# Substitutions in a minibinder against a DUF6869 domain-containing protein

The target is a DUF6869 domain-containing protein from Xanthomonadaceae.

Target sequence: MEDSIDIETWANAFIELHSIEQEIDTDHPLWWAVERTFHGLRRDDAEDLWDFVLFVLGRRPNENVLSCLAAGPLEDLIAYDGKYFIDRIELLVLHDPAFKHLLGGVWQNQTPSDIWSRVEQCRGAAW

Starting binder sequence: NEGLDAVKKYLKENPTAEGVLAFIKYLARQKHYLFQLLNEDEEDEDVYDALIFVKAALFLATNFMRKNGLLDEETSSGKYNPYHIKV

In silico complex, binder last:
Amino acid sequence: MEDSIDIETWANAFIELHSIEQEIDTDHPLWWAVERTFHGLRRDDAEDLWDFVLFVLGRRPNENVLSCLAAGPLEDLIAYDGKYFIDRIELLVLHDPAFKHLLGGVWQNQTPSDIWSRVEQCRGAAW
Amino acid sequence: NEGLDAVKKYLKENPTAEGVLAFIKYLARQKHYLFQLLNEDEEDEDVYDALIFVKAALFLATNFMRKNGLLDEETSSGKYNPYHIKV
Repeated sequence: MEDSIDIETWANAFIELHSIEQEIDTDHPLWWAVERTFHGLRRDDAEDLWDFVLFVLGRRPNENVLSCLAAGPLEDLIAYDGKYFIDRIELLVLHDPAFKHLLGGVWQNQTPSDIWSRVEQCRGAAW
Repeated sequence: NEGLDAVKKYLKENPTAEGVLAFIKYLARQKHYLFQLLNEDEEDEDVYDALIFVKAALFLATNFMRKNGLLDEETSSGKYNPYHIKV
């Protein structure tokens, strides 16, 4: 029986991987941490991804990690599962300046317009 | 191409920047389409698996562009970002 890797271990791997600019492909020992961020379309996976985003952000990592966190997993949560998370996003922005800043790195891409307008209204400057 | 091994093989064969950029644009359109299909049937495992593949392929192709110094002001956000480029 395989155990799932906990969120702290996943977050630490993501931070290690993205703290420097390096070549990353399927052969990298930490590829699994990137690949796991591609999931989030089902409720259990999306909740784990949300917890992962907050855990990584709470570690106050460098700008490279923040760029990856915003453009990868946070953007995907908003695009695919925004209806489940938008209320939490709006509330968190009121009380967490780091999260408000992080949202500035998220592109609309395929995010439905009703969700995106709410994100734009609560986030800080786009970067 | 199908499968991440095929994508890796393609990228190892020293494709042109224009070719990889066209591939990235194609993958971005497929990501949008697959996402719309998944919204219509959230339990479609084939669509889900294809979406995971497209995300991985985008990551690999984007890193090819960055690794080879092929990004410019129009394709880059000016920040380190291995997840996507402006297309």

Every structure described here, and every rise, fall or lack of change, is a computed estimate rather than a measurement.

## Trial 1: leucine 4 to glutamate, lysine 67 to valine

This pair scores level with the starting design, which remains the template, the best design so far. In binder helix 3, Val67 still rests against target Glu23 but cannot form the lysine's salt bridge. In helix 1, Glu4 settles against target Thr26, which the leucine only grazes. The salt bridge appears dispensable, unless the new contact offsets its loss.

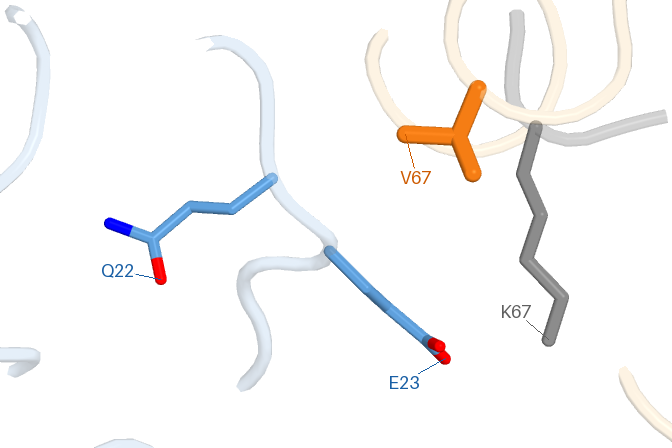
Lysine 67 to valine beside target Gln22 and Glu23, with the old side chain in gray, the new one in orange and target residues in blue. Dashes in these pictures mark polar contacts in a single prediction; the description keeps to bonds found in a majority of the models.

## Trial 2: lysine 55 to valine, isoleucine 85 to valine

The two valines score below the template and are discarded. Binder Lys55, in helix 3, lies against target Phe38, hydrogen-bonds to its backbone and forms a salt bridge with target Asp76. The short, uncharged valine keeps only the packing. Binder loop position 85 gives up just a faint contact with target Trp107, so the lysine's lost polar contacts are the likelier cause.

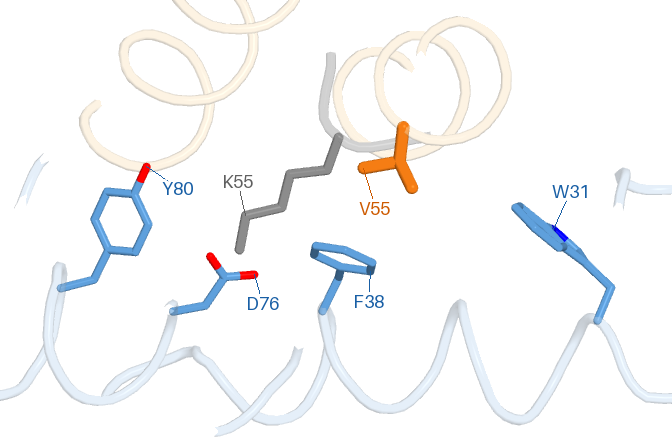
Lysine 55 to valine, with target Trp31, Phe38, Asp76 and Tyr80.

## Trial 3: histidine 32 to aspartate, tyrosine 80 to isoleucine

The variant scores about the same as the template and is not kept. In binder helix 2, Asp32 reproduces the histidine's hydrogen bond to target Gln110. In the binder's C-terminal loop, Ile80 loses the tyrosine's packing against target Glu21, Asn64 and Cys68. Neighboring binder Asn81 picks up target Ser67 and Cys68, which may compensate.

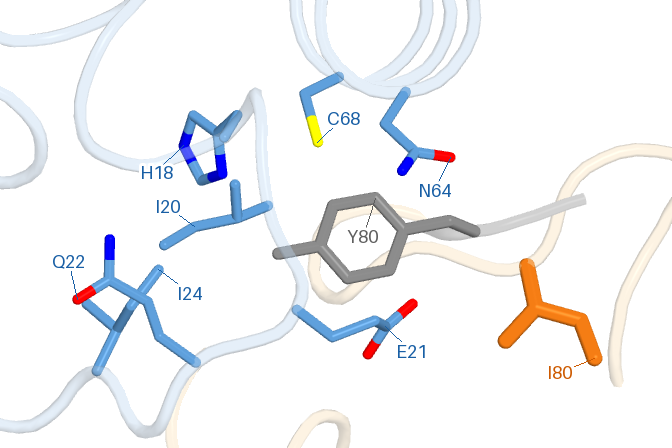
Tyrosine 80 to isoleucine, with target residues including Glu21, Asn64 and Cys68.

## Trial 4: asparagine 63 to serine, isoleucine 85 to tyrosine

These substitutions score on a par with the template, which stands. Binder Asn63, in helix 3, only brushes target Gln22 and Ile24, and the smaller serine brushes Ile24 alone. Binder Tyr85 finds no stable partner despite its larger ring. Both positions seem too peripheral to matter much.

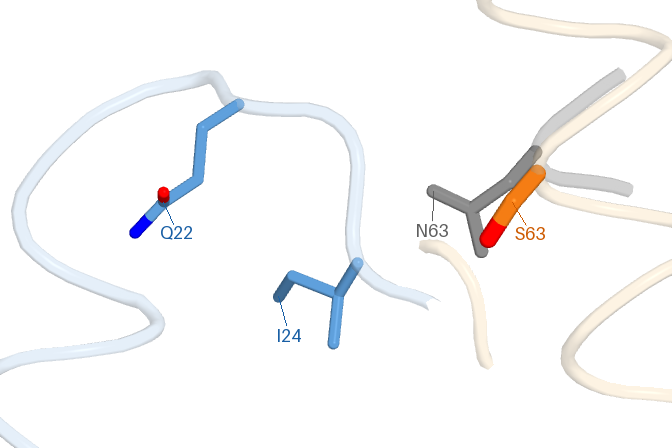
Asparagine 63 to serine, near target Gln22 and Ile24.

## Trial 5: phenylalanine 35 to arginine, tyrosine 80 to phenylalanine

The design again scores level, and neither substitution is retained. In binder helix 2, Arg35 preserves the phenylalanine's packing against target Tyr80, adds hydrogen bonds to the backbone of target Leu41 and Tyr80, and pairs with target Asp81. Binder Phe80 stays on target Glu21 but trades contact with target Asn64 and Cys68 for a backbone hydrogen bond to Ser67. The extra polar contacts bring no net gain.

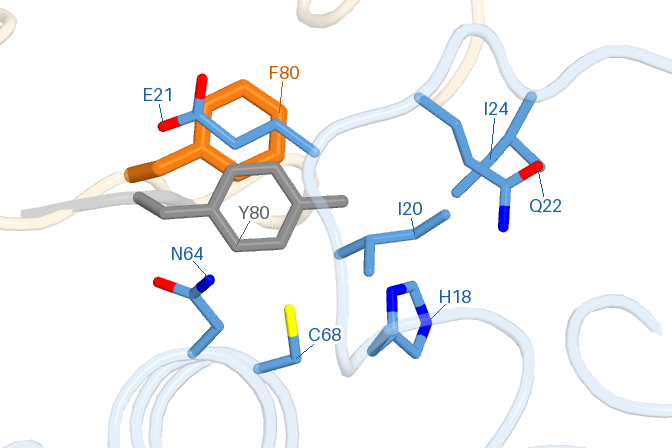
Tyrosine 80 to phenylalanine, with target residues including Glu21, Asn64 and Cys68.

## Trial 6: glutamate 45 to phenylalanine, lysine 55 to glutamate

Together these score about even with the template, which is unchanged. Binder helix 3 loses salt bridges at both sites: Phe45 only skims target Arg42, and Glu55 brings a negative charge close to target Asp76 while packing against Phe38 and Leu41. Meanwhile, target Arg43 gains a hydrogen bond with binder Asn39 and a salt bridge with binder Glu42, possibly masking the cost of the charge reversal.

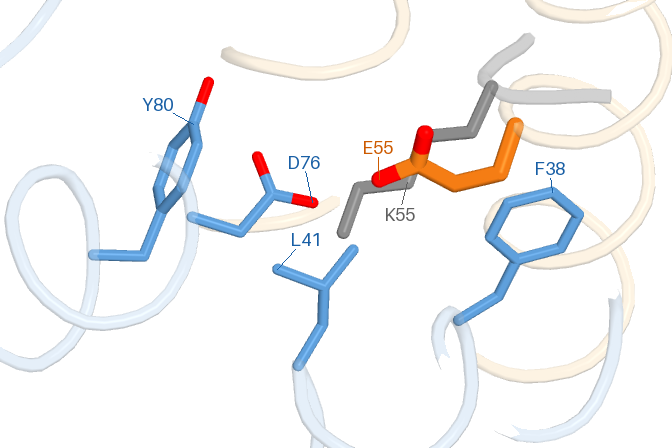
Lysine 55 to glutamate, with target Phe38, Leu41, Asp76 and Tyr80.

## Trial 7: phenylalanine 35 to tyrosine, alanine 56 to glutamate

Scoring neither above nor below the template, this pair is set aside. Binder Tyr35 lies against target Tyr80 as the phenylalanine does. In helix 3, Glu56 keeps the alanine's contacts with target Trp31 and Phe38 but approaches the like-charged target Glu35. Any repulsion is apparently small or balanced by new hydrogen bonds elsewhere.

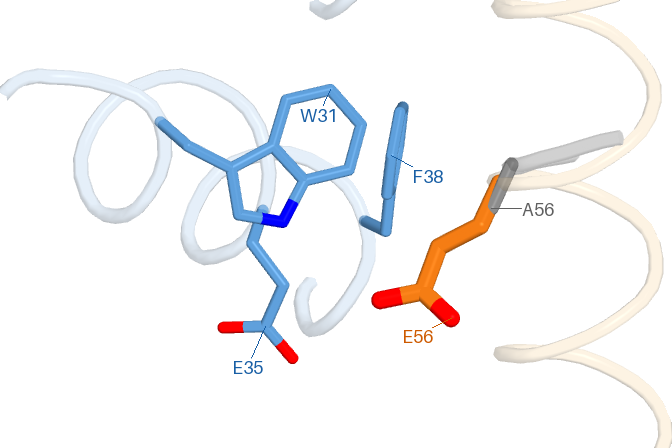
Alanine 56 to glutamate, among target Trp31, Glu35 and Phe38.

## Trial 8: lysine 67 to asparagine, isoleucine 85 to tyrosine

The result scores level with the template and is not carried forward. Binder Asn67 gives up the salt bridge and most of the contact with target Glu23, while binder Tyr85 merely grazes target Trp107. As in trial 1, a positive charge at position 67 looks optional.

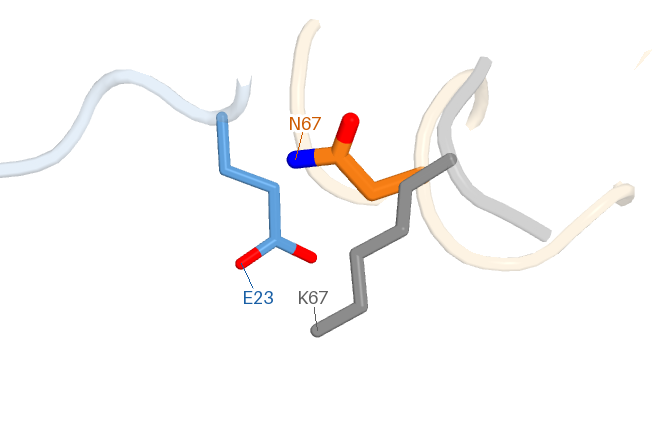
Lysine 67 to asparagine, beside target Glu23.

## Trial 9: histidine 32 to tyrosine, lysine 86 to valine

This variant ties with the template, which stays in place. Binder Tyr32 contacts target Gln110 without the histidine's hydrogen bond. In the binder loop, Val86 leans on target Trp107 as the lysine does, suggesting that nonpolar contact is sufficient there.

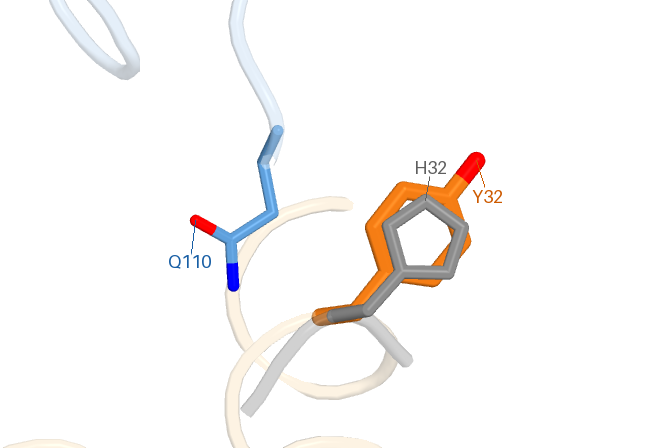
Histidine 32 to tyrosine, beside target Gln110.

## Trial 10: phenylalanine 59 to leucine, tyrosine 83 to valine

The smaller side chains score about the same as the template and are not adopted. In binder helix 3, Leu59 holds on to target Ile24 and Trp31 but loses the phenylalanine's reach to Val34 and Phe38. Binder Tyr83, in the loop, hydrogen-bonds to target His18 and nestles against Val34, Cys68 and Gly72, whereas valine meets only target Ala71. Even with some gains around target Ile24 to Thr26, the contacts do not readily explain this tolerance.

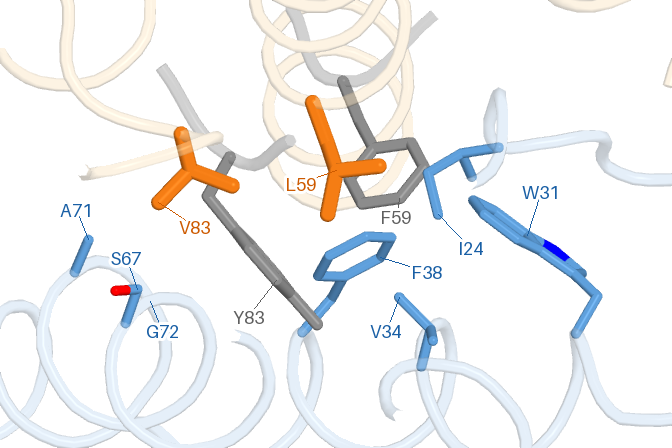
Tyrosine 83 to valine and phenylalanine 59 to leucine, with target residues including Ile24, Trp31, Phe38 and Ala71.

## Trial 11: lysine 55 to tyrosine, alanine 56 to tyrosine

The adjacent tyrosines score below the template and are dropped. Binder Tyr55 packs against target Phe38 and Leu41 but offers target Asp76 a hydrogen bond in place of a salt bridge. Binder Tyr56 spreads across target Thr26, Trp31, Glu35 and Phe38, while binder Lys8 shifts from target Thr26 and Asp27 to Asp25. The lost charge, the added bulk or both may outweigh the broader packing.

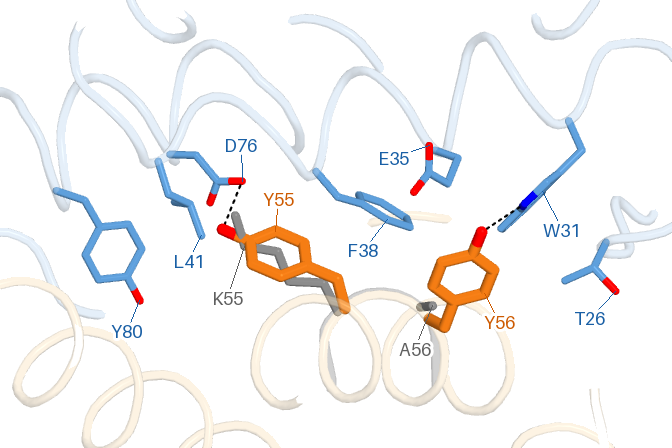
Lysine 55 to tyrosine and alanine 56 to tyrosine, with target residues including Trp31, Phe38 and Asp76.

## Trial 12: lysine 8 to histidine, lysine 55 to tyrosine

This combination also scores below the template, which is retained. In binder helix 1, His8 loses the lysine's hydrogen bond to target Thr26 and its salt bridge with Asp27, scarcely reaching Asp25. Binder Tyr55 again hydrogen-bonds to target Asp76. Each substitution removes a positive charge facing an acidic target residue, so either could be responsible.

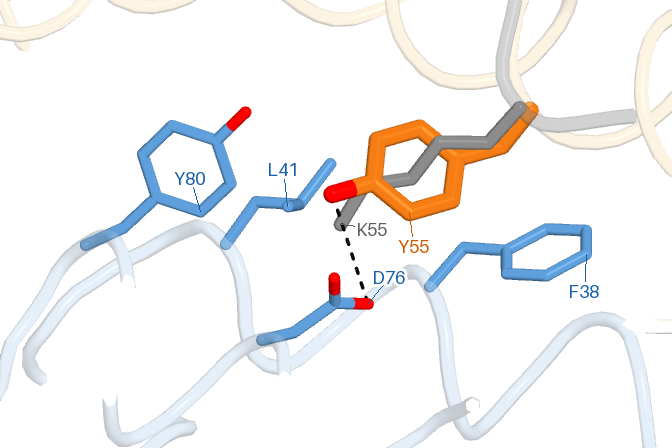
Lysine 55 to tyrosine, with target Phe38, Leu41, Asp76 and Tyr80.

## Trial 13: tyrosine 80 to threonine, tyrosine 83 to aspartate

Without these two loop tyrosines the binder still scores level, and the template stands. Binder Thr80 only brushes target Trp127, and binder Asp83 touches target Ala71 while losing the hydrogen bond to target His18. No new contact accounts for the tolerance, but trials 3 and 10 likewise suggest that neither ring is essential.

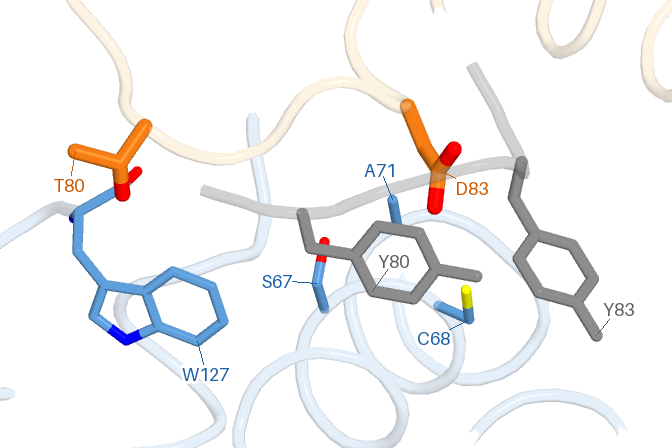
Tyrosine 83 to aspartate and tyrosine 80 to threonine, with the old binder overlaid on the new pose near target Ser67, Cys68, Ala71 and Trp127.

## Trial 14: isoleucine 52 to threonine, histidine 84 to tryptophan

The pair scores on a par with the template and is not kept. In binder helix 3, Thr52 retains the isoleucine's contact with target Phe38 but not with His39. In the loop, Trp84 preserves the histidine's hydrogen bonds to target Glu75 and the Ala71 backbone, stays against Trp107 and extends to Asn109. Its ring NH plausibly fills the same donor role.

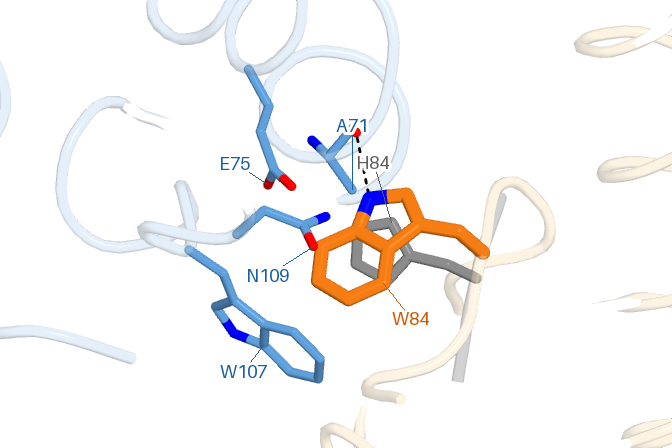
Histidine 84 to tryptophan, with target Ala71, Glu75, Trp107 and Asn109.

## Trial 15: glutamate 42 to proline, histidine 84 to arginine

This design scores above the template and replaces it, carrying both substitutions forward. Binder Arg84 keeps the packing against target Ala71 and Trp107, turns the hydrogen bond with Glu75 into a salt bridge, and bonds to the backbone of Gly105 instead of Ala71. Nearby, binder Tyr80 and Asn81 gain hydrogen bonds to target Ser67.

A full positive charge beside target Glu75 is an attractive explanation. However, binder Pro42, which like the glutamate hardly contacts target Arg42, could help by stiffening the loop before helix 3, and the trial does not separate the two effects.

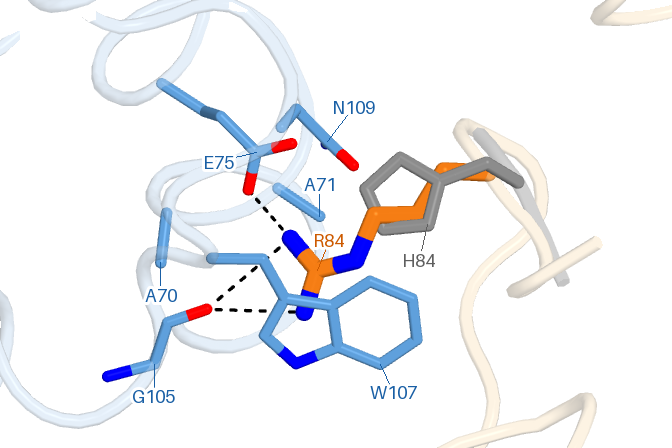
Histidine 84 to arginine, with target residues including Ala71, Glu75, Gly105 and Trp107.

## Trial 16: aspartate 44 to serine, lysine 55 to glutamate

These substitutions score below the new template and are discarded. Binder loop position 44 makes only glancing contact with target Arg42 before and after. Binder Glu55 again replaces the salt bridge to target Asp76 with a like-charge pairing. The contacts with target Arg43 seen in trial 6 do not appear, and binder Glu42, which supplies one of them there, is now proline. That difference may expose the cost of the reversal.

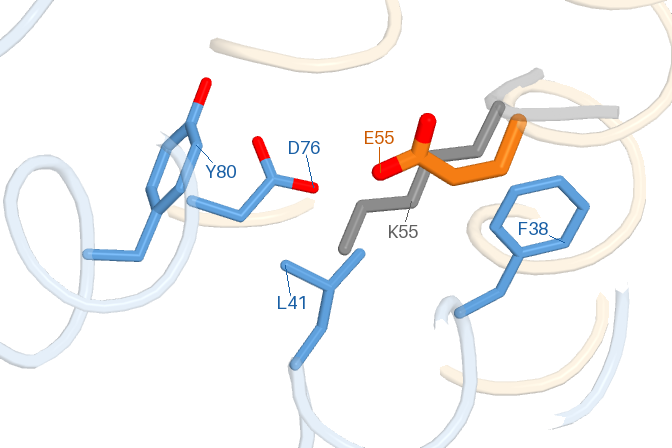
Lysine 55 to glutamate, among target Phe38, Leu41, Asp76 and Tyr80.

## Trial 17: lysine 79 to tyrosine, tyrosine 80 to phenylalanine

The altered loop scores below the template and is not adopted. Binder Lys79 pairs with target Glu63 and lies against Trp127, whereas Tyr79 moves to target Trp107. Binder Phe80 has no lasting target contact, and binder Lys31 loses its salt bridge to target Asp76. Because Phe80 is tolerated in trial 5, the loss probably reflects position 79 or the combination, although the template differs.

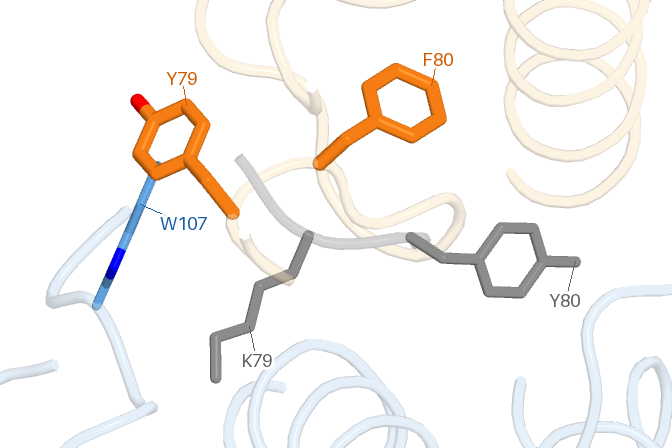
Tyrosine 80 to phenylalanine and lysine 79 to tyrosine, with the old binder overlaid on the new pose near target Trp107.

## Trial 18: isoleucine 52 to glutamate, tyrosine 83 to valine

The variant scores far below the template and is rejected. Binder Glu52 still sits against target Phe38 and His39, placing a carboxylate where a hydrocarbon side chain meets these rings. Binder Val83 loses the tyrosine's broad packing and its hydrogen bond to target His18. The pose shifts, and binder Tyr48 lets go of target His39. Since Val83 is tolerated in trial 10, partial burial of a charge at position 52 is a plausible cause, perhaps compounded by the missing ring.

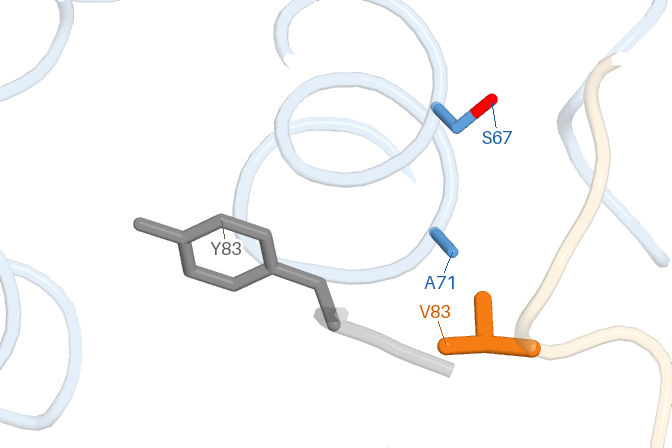
Tyrosine 83 to valine, with the old binder overlaid on the new pose near target Ser67 and Ala71.

## Trial 19: isoleucine 52 to valine, lysine 55 to arginine

With both substitutions the design scores above the template and takes its place. Binder Val52 keeps an uncharged contact with target Phe38 and His39. Binder Arg55 loses the lysine's hydrogen bond to the target backbone, but retains the Phe38 packing and Asp76 salt bridge while also reaching Leu41. Elsewhere, binder Lys8 gains a salt bridge with target Asp25, and binder Lys31 loses its own with Asp76.

Glutamate and tyrosine at position 55 also reach target Leu41, so arginine's advantage may lie in combining that reach with a positive charge. A contribution from the valine cannot be excluded.

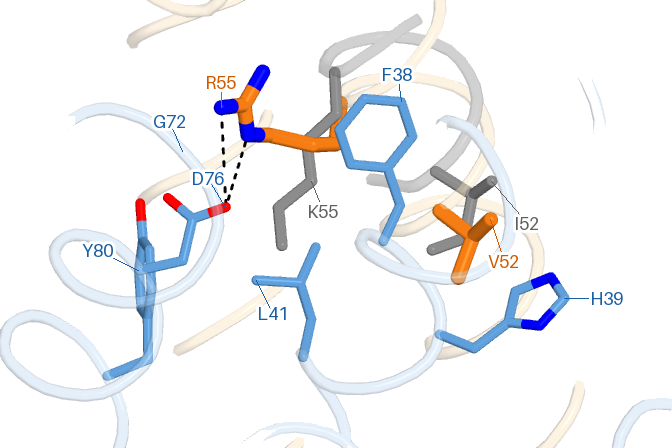
Lysine 55 to arginine and isoleucine 52 to valine, with target residues including Phe38, His39, Leu41 and Asp76.

## The combined substitutions at positions 42, 52, 55 and 84

The best design is that of trial 19, which scores far above the start and has a confidently predicted interface. It carries glutamate 42 to proline, isoleucine 52 to valine, lysine 55 to arginine and histidine 84 to arginine.

Final binder sequence: NEGLDAVKKYLKENPTAEGVLAFIKYLARQKHYLFQLLNEDPEDEDVYDALVFVRAALFLATNFMRKNGLLDEETSSGKYNPYRIKV

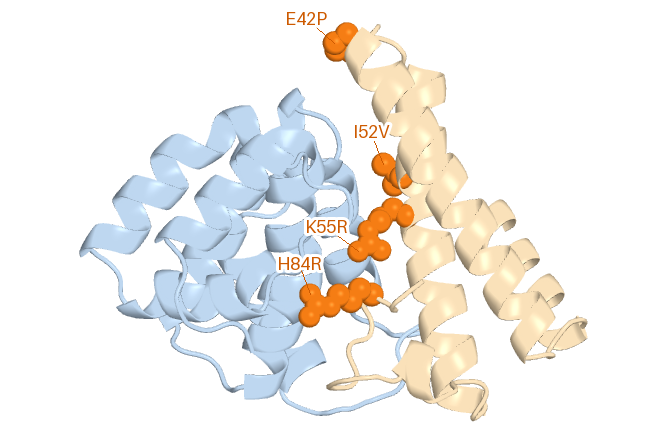
The whole final complex, with the target in pale blue, the binder in pale orange and side chains that differ from the start as orange spheres.

## What the predictions favor

The predictions favor a nonpolar helix face supported by positive charges that meet the target's acidic residues. In binder helix 3, Tyr48, Leu51, Val52, Ala56, Phe59 and Leu60 cover a target surface centered on Trp31, Phe38, His39 and Leu41. Position 52 appears suited to a compact, uncharged side chain. Arginine is favored at binder position 55, facing target Asp76, and at position 84, between target Glu75 and Trp107, although each improves the design only in a test alongside a second substitution. Binder Lys8 adds a similar pairing with target Asp25 and Asp27.

Binder Tyr83 packs widely around target His18, yet can be replaced in some combinations. Binder positions 32, 35, 63, 67, 80, 85 and 86 also accept changes, with no evident gain. The designs that score lower remove a positive charge at binder position 55 or 79, or combine glutamate at 52 with loss of the ring at 83. These are the changes to avoid, and extra aromatic packing at positions 55 and 56 is not predicted to make up for the lost charge.